Mutating a minibinder against an FHA domain-containing protein

The target, an FHA domain-containing protein from unclassified Acidobacteriota (possibly just one domain of it): MTITITVTKGGPSSPLVYQLTQARTSIGRAGGGADIEIDDPQVSALHCAVGVTQDMVRLCDLDSANGTYLNGERVEAAELEHLTEFCLGSTWLVVTIVPKHFNVSENSI

The starting design, a 63-residue minibinder: QKFVSFEIKGEKLYIYQLKNANLSPWEQLILSSKQFAKDYLAGKISRKEFLEYRKIVRKFFFQ

Backbone model:
């Protein structure tokens, strides 16, 4: 799987894209030691994590102060699908999840 | 970085290779999805357009 996270860092003119390269990637406030750092004071130091297994991508809240929101609803954990958006504090994120190999023409597109 | 572009017309997805790009359909989907996510979060694509694109891509590629 090829997995990326796009983040509204520094406003809408410069979203940043992170490609995930490890089984677990933490997301949190800048200076808190997370793998992906967000400059948002409403984000906890270690706010949430994205876990990658053989065929699943999972978002887990790490006891954040303000919660992790998926489609406007607070979640403790959720499976992520391609182009799922989620929100931490005032920061919006979109995940992309593309399976490694498939034949597009065989899907009658 | 150059990537392929794709277009949705009705319920069909059309993938167009740009010059100097010999990208597989897989690589085309990766690049197009990244650009679409960036454009959405940058405010260049409305939420309605984003959700419509997501619905079509999920239906045809991810079920």
């Amino acid at each position: 799987m090829t997995i990326t996270i796009t983040v509204t860092k520094g406003g809408p003119s410069s979203p940043l894209v992170y490609q995930l390269t490890q089984a677990r990637t933490s997301i949190g406030r800048a200076g808190g030691g997370a793998d992906i750092e967000i400059d948002d004071p409403q984000v906890s130091a270690l706010h949430c994590a994205v876990g990658v297994t053989q065929d699943m991508v999972r978002l887990c809240d790490l006891d954040s102060a303000n919660g992790t929101y998926l489609n406007g609803e607070r979640v403790e954990a959720a499976e992520l699908e391609h182009l799922t958006e989620f929100c931490l504090g005032s920061t919006w994120l979109v995940v992309t999840i593309v399976p490694k190999h498939f034949n597009v023409s065989e899907n009658s597109i | 970085q150059k990537f392929v572009s794709f277009e949705i017309k009705g319920e069909k997805l059309y993938i167009y290779q740009l010059k100097n790009a010999n990208l597989s359909p897989w690589e085309q989907l990766i690049l197009s999805s990244k650009q679409f996510a960036k454009d959405y979060l940058a405010g260049k694509i409305s939420r309605k357009e984003f959700l419509e694109y997501r619905k079509i891509v999920r239906k045809f590629f991810f079920q």

The site lay mostly on the target's strands. It included the nonpolar L83, V94 and V98, the threonines T2, T4, T6 and T96, a polar stretch with E81, H82, T84 and E85, and F102 on a nearby helix. All structures and binding effects described here are estimates from a structure prediction model, and none was measured.

The binder met this surface with two helices. From the first, W26 and L29 lay against target V98 and F102, while A37, Y40 and L41 covered target V94. From the second, R47 and R58 formed salt bridges with target E85 and E81, and R54 hydrogen-bonded to the backbone of target L83. Each design below made one mutation in the best design so far and was compared with it.

1. S33->M. Binder S33, in the first helix, hydrogen-bonded to target H82 and touched T96. Predicted affinity after the mutation was greatly reduced. The model could not place the variant on the target with confidence, so there were no new contacts to interpret. Methionine is longer than serine and has no hydrogen-bond donor, and putting it beside H82 may have left that polar ring without a suitable partner. The starting design remained the best so far.

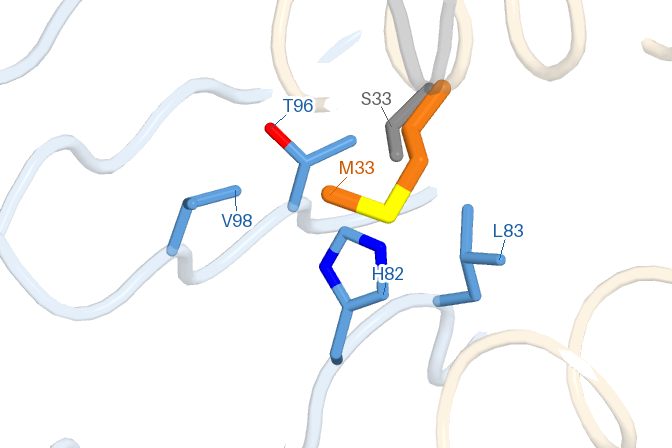
S33->M laid onto the earlier design's pose, with the old side chain in gray, the new one in orange, and target H82, L83, T96 and V98 in blue. Here and below, any dashes link polar atoms that lie close in one sampled model; a bond that most other predictions lack is treated as absent in the text.

2. K34->I. The next binder residue along the helix, K34, rested against target T4. Computed against the starting design, the mutation was positive for binding. I34 kept T4 and also reached V17. Binder I8 picked up target F102 and K38 picked up T6, while L41 lost P15 and L93. A compact, branched side chain probably suited this uncharged strand surface better than a flexible, charged lysine. I34 was carried forward.

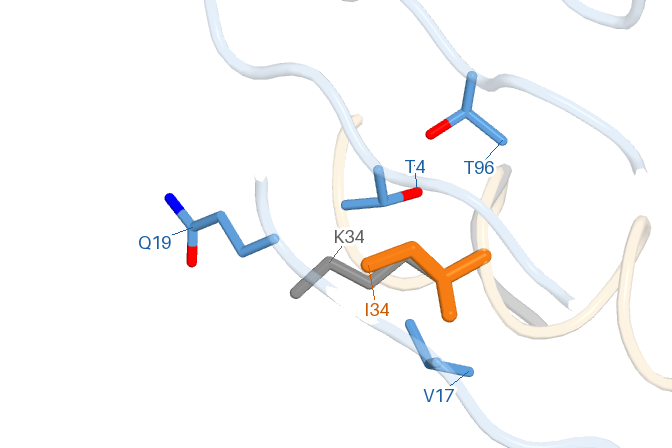
K34->I, shown with target T4, V17, Q19 and T96.

3. E7->Q. Binder E7, on the first strand, had no consistent contact with the target. Scored against the target, the variant showed essentially no change in predicted affinity. Q7 made no lasting contact either, although the pose shifted: binder I30 gained target T96, while I8 lost F102, F36 lost L83 and K38 lost T6. The negative charge at this position seemed to matter little, and the mutation was not kept.

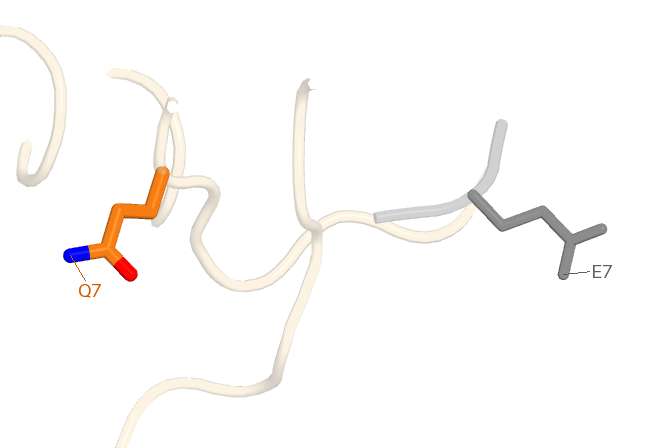
E7->Q, with the old binder laid onto the new pose and no target residue near enough to draw.

4. S5->P. Binder S5 sat on the same strand and likewise had no regular partner on the target. In the model, the mutation seemed to help binding. P5 did not engage the target, and the only contact change was that binder Y53 left target L83, so the contacts did not explain the gain. Proline restricts the backbone and might have influenced the binder's own shape, but that is conjecture. P5 joined I34 in the best design so far.

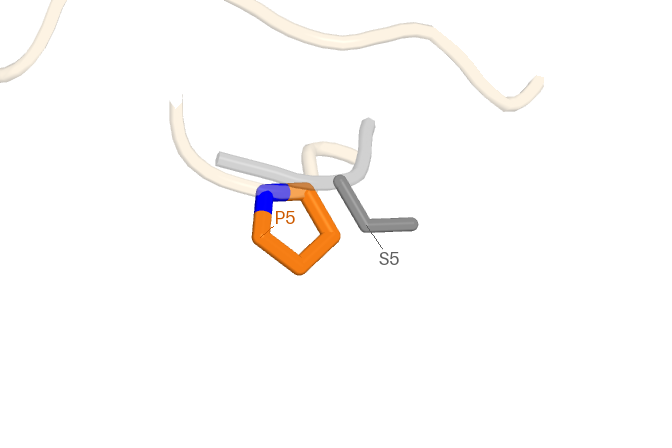
S5->P, with no target residue close enough to be shown.

5. S33->Q. In the best design so far, binder S33 touched target T96 but no longer showed its hydrogen bond to H82. Predicted affinity after this mutation was improved. Q33 hydrogen-bonded to H82 and lay against H82, T96 and V98. Elsewhere, binder K9 gained a hydrogen bond to the backbone of target H101, W26 reached N103, and L41 regained L93. Glutamine is about as long as methionine, so size alone was unlikely to explain design 1. The position appeared to welcome a longer side chain if it ended in a polar group that could pair with the histidine. Q33 was carried forward.

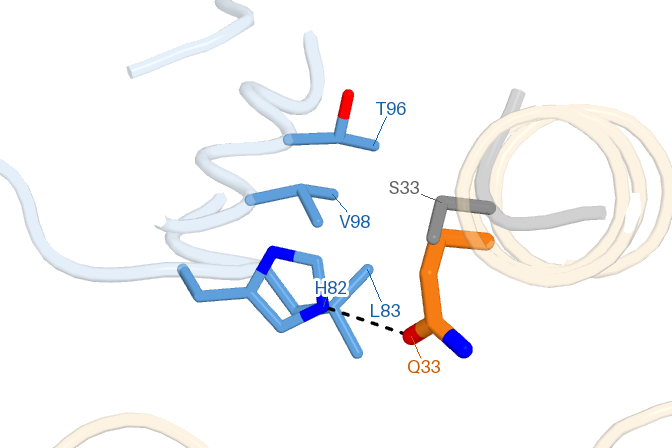
S33->Q, shown with target H82, L83, T96 and V98.

6. L29->H. Binder L29, one helical turn before Q33, nestled against target V98 and F102. Compared with the best design so far, the computed outcome was strongly negative for binding. H29 kept F102 but lost V98. Binder W26 also lost target P99, I30 lost T2, and K9 lost its bond to H101. A flat, polar ring probably could not fill this greasy spot as leucine had, and the surrounding contacts seemed to loosen with it. L29 stayed.

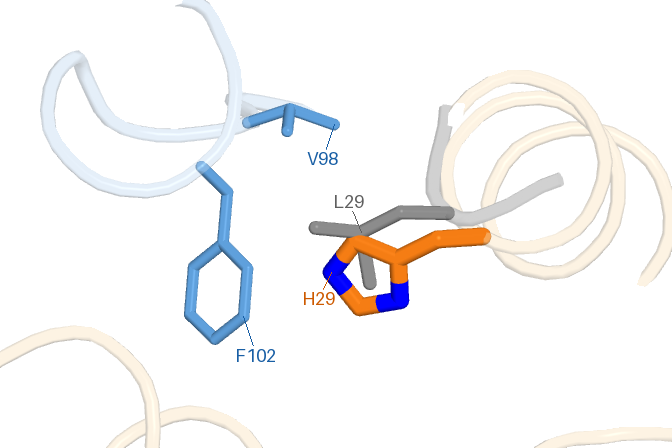
L29->H, shown with target V98 and F102.

7. I34->T. Binder I34 touched target T4 and V17. The variant showed no real change in predicted affinity. T34 held on to V17 but not T4, and binder F50 gained target V94. Threonine branches close to the backbone as isoleucine does, but is smaller and more polar. Read alongside design 2, this suggested that an uncharged, branched side chain reaching V17 was enough. With no advantage to the change, I34 was retained.

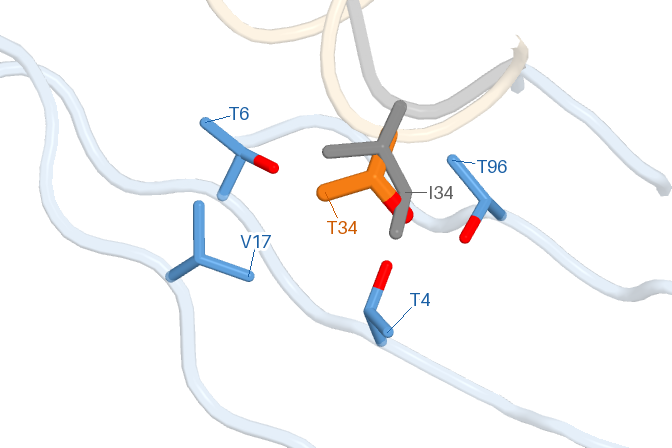
I34->T, shown with target T4, T6, V17 and T96.

8. R58->K. Binder R58, in the second helix, lay along target E81 and H82, formed a salt bridge with E81, and hydrogen-bonded to T84 and the backbone of H82. The mutation seemed to hurt modelled binding. K58 preserved the salt bridge but made neither hydrogen bond. Binder K9 lost its bond to target H101 and W26 lost N103, and new contacts from F50, Y53 and F62 did not compensate. Arginine's broad guanidinium group can serve several acceptors at once, which probably explained why positive charge alone fell short. R58 stayed.

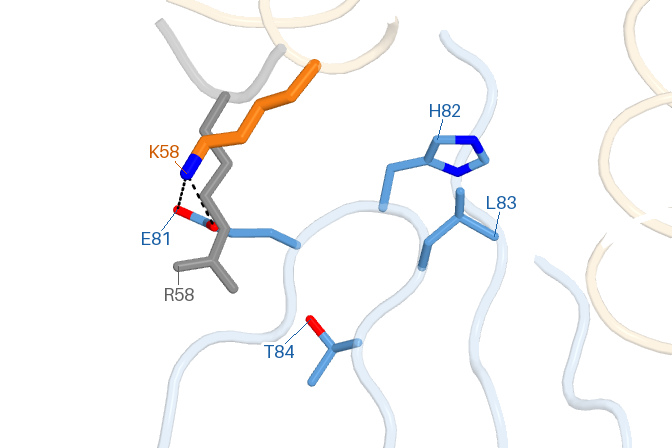
R58->K, shown with target E81, H82, L83 and T84.

9. W26->F. Binder W26, early in the first helix, spread across target V98, P99, F102 and N103. Predicted affinity after the mutation was about unchanged. The smaller F26 kept F102 and N103 but gave up V98 and P99, and binder Q33 also lost V98. An aromatic ring beside F102 appeared sufficient, with tryptophan's extra reach adding little. The best design so far kept W26.

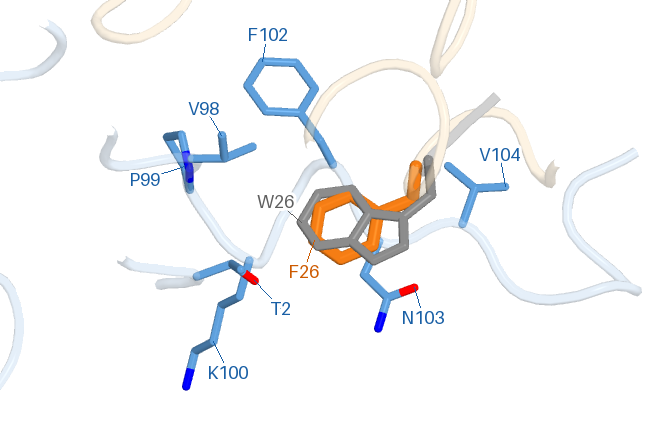
W26->F, shown with target T2, V98, P99, K100, F102, N103 and V104.

10. L29->R. This mutation again replaced the binder leucine that sat against target V98 and F102. The computed result was sharply negative for binding. R29 found no stable contact on the target. Binder Q33 lost target T96, W26 lost N103, and K9 lost its bond to H101. Burying a charge against nonpolar side chains is costly, so arginine probably could not settle where leucine had been. The mutation was discarded.

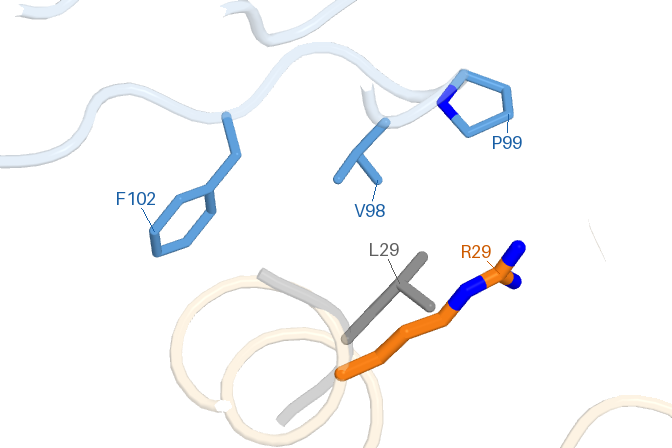
L29->R, shown with target V98, P99 and F102.

11. R54->L. Binder R54, in the second helix, lay against target L83 and hydrogen-bonded to its backbone. The variant showed a large loss in predicted affinity, and no reliable bound arrangement emerged. Leucine might look like a natural partner for another leucine, but its side chain is shorter than arginine's and cannot hydrogen-bond. Losing the link to the target backbone was a plausible cause. R54 was retained.

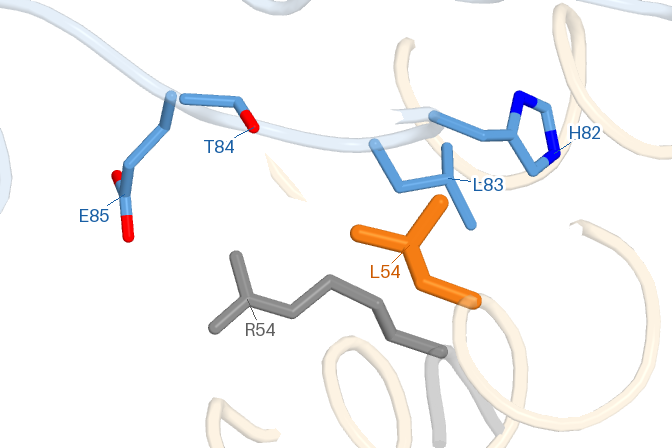
R54->L laid onto the earlier design's pose, shown with target H82, L83, T84 and E85.

12. K9->Q. Binder K9, in a loop, touched target F102 and hydrogen-bonded to the backbone of H101. The mutation seemed binding-neutral in the model. Q9 rested against H101 and F102 and bonded to the backbone of F102 instead. One long polar side chain had apparently stood in for another, suggesting that the positive charge was dispensable. K9 remained.

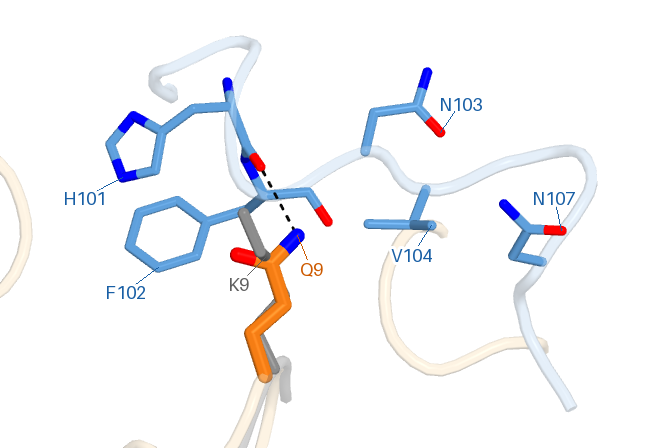
K9->Q, shown with target H101, F102, N103, V104 and N107.

13. F36->K. Binder F36, in the first helix, leaned on target L83. Predicted affinity after the mutation was heavily reduced. K36 had no persistent contact, and the pose shifted, with binder I8, K9 and W26 losing their contacts to target F102, H101 and N103, respectively. Design 3 had lost the contact between F36 and L83 at no evident cost, so that loss alone was probably not the explanation. The ring may also have supported the binder's own helix packing, which a charged lysine would do poorly. F36 stayed.

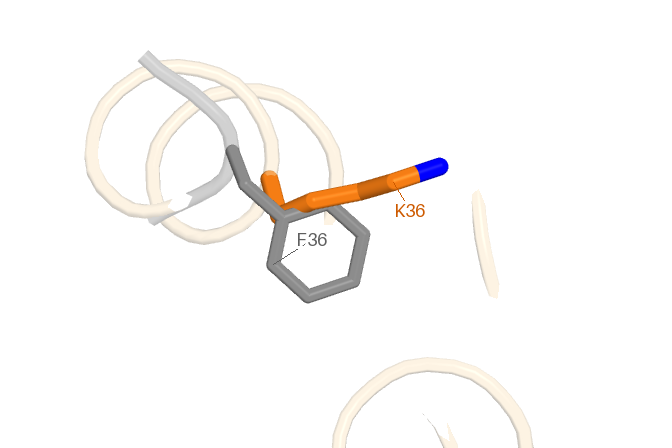
F36->K, with the old binder laid onto the new pose and no target residue within drawing range.

14. L29->Y. Tyrosine took the place of the binder leucine in contact with target V98 and F102. Against the best design so far, the computed effect on binding was strongly negative, and the model offered no trustworthy placement of the variant. Tyrosine has plenty of nonpolar surface, but it is bulky, rigid and tipped with a hydroxyl. Together with histidine and arginine, it suggested that this spot needed leucine's compact shape as well as its nonpolar character. L29 was kept.

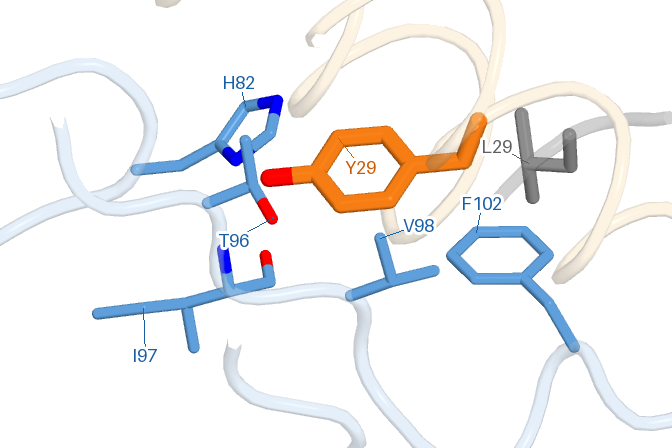
L29->Y laid onto the earlier design's pose, shown with target H82, T96, I97, V98 and F102.

15. Y40->D. Binder Y40, late in the first helix, hydrogen-bonded to target E85 and lay against E85 and V94. The variant showed no appreciable change in predicted affinity. D40 lost those interactions and put a negative charge close to E85. Binder F50 gained target E85 and F62 gained I97, while W26 lost V98 and N103 and K9 lost its bond to H101. These contacts would suggest a penalty and did not account for the even result. Y40 was retained.

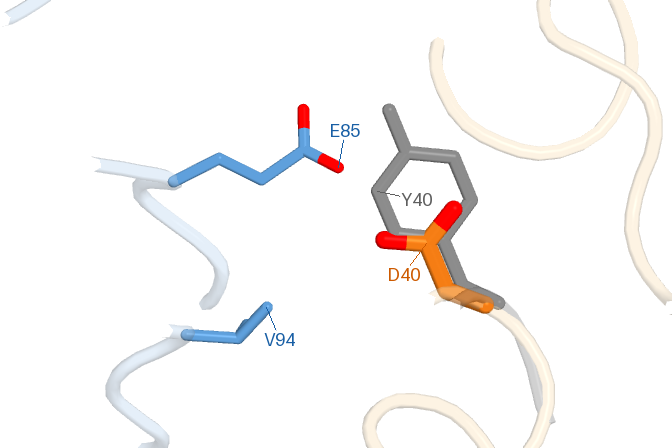
Y40->D, with the old binder laid onto the new pose, shown with target E85 and V94.

16. R54->I. This mutation replaced the binder arginine that touched target L83 and bonded to its backbone. It seemed to hurt predicted binding badly, and the variant could not be positioned with any certainty. Isoleucine and leucine branch differently yet fared alike. That pointed to what both lacked, most likely arginine's reach and its ability to donate a hydrogen bond. R54 stayed.

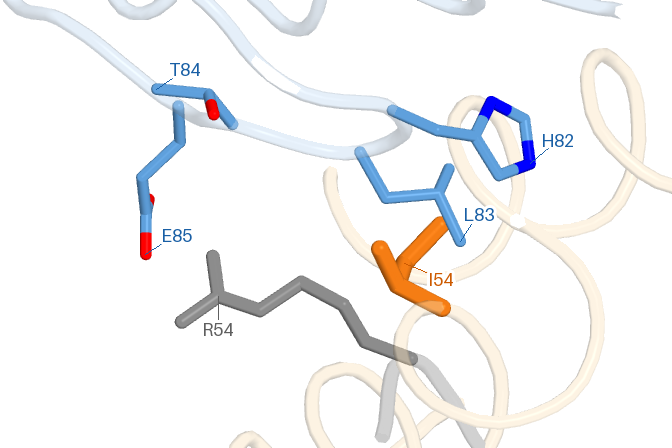
R54->I laid onto the earlier design's pose, shown with target H82, L83, T84 and E85.

17. V57->I. Binder V57, in the second helix, touched target H82. Predicted affinity after the mutation was essentially unchanged. I57 made the same contact, and binder Y53 regained target L83. There seemed to be room for the extra carbon but little to gain from it, and V57 was kept.

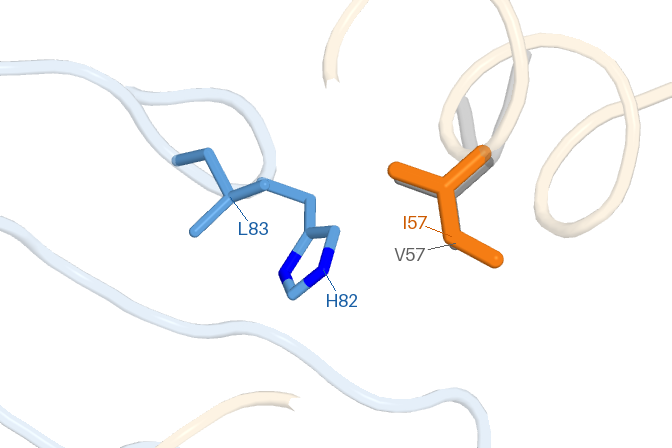
V57->I, shown with target H82 and L83.

The best design overall was design 5, carrying S5->P/S33->Q/K34->I. Its predicted binding was far better than that of the starting design, and its interface was modelled with confidence.

The final sequence: QKFVPFEIKGEKLYIYQLKNANLSPWEQLILSQIQFAKDYLAGKISRKEFLEYRKIVRKFFFQ

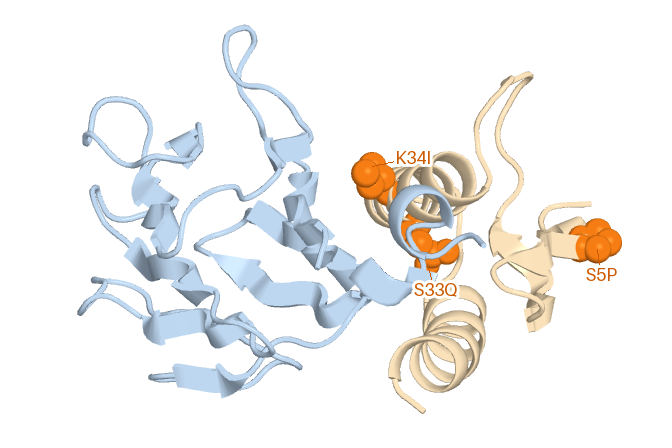
The whole final complex, with the target in pale blue, the binder in pale orange, and the side chains that differ from the start as orange spheres.

For this target, the predictions favor a close nonpolar fit alongside well-placed hydrogen bonds. Target V98 and F102 are best met by leucine at binder position 29, with tryptophan or phenylalanine nearby at 26. The target stretch from E81 to T84 calls for polar side chains with reach: glutamine at binder position 33 for H82, and arginines at 54 and 58 to bond with the target backbone, the latter also pairing with E81. The predictions also favor phenylalanine at binder position 36 beside target L83, an uncharged, branched residue at 34 facing target V17, and, for unclear reasons, proline at 5.

The changes to avoid, by these predictions, are polar, charged or bulky replacements at binder position 29, methionine at 33, aliphatic residues at 54, and lysine at 36 or 58. Binder positions 7, 9, 40 and 57 each tolerated the one substitution tried. Binder A37, L41 and R47 also contacted the target but were never mutated, so their importance remains untested.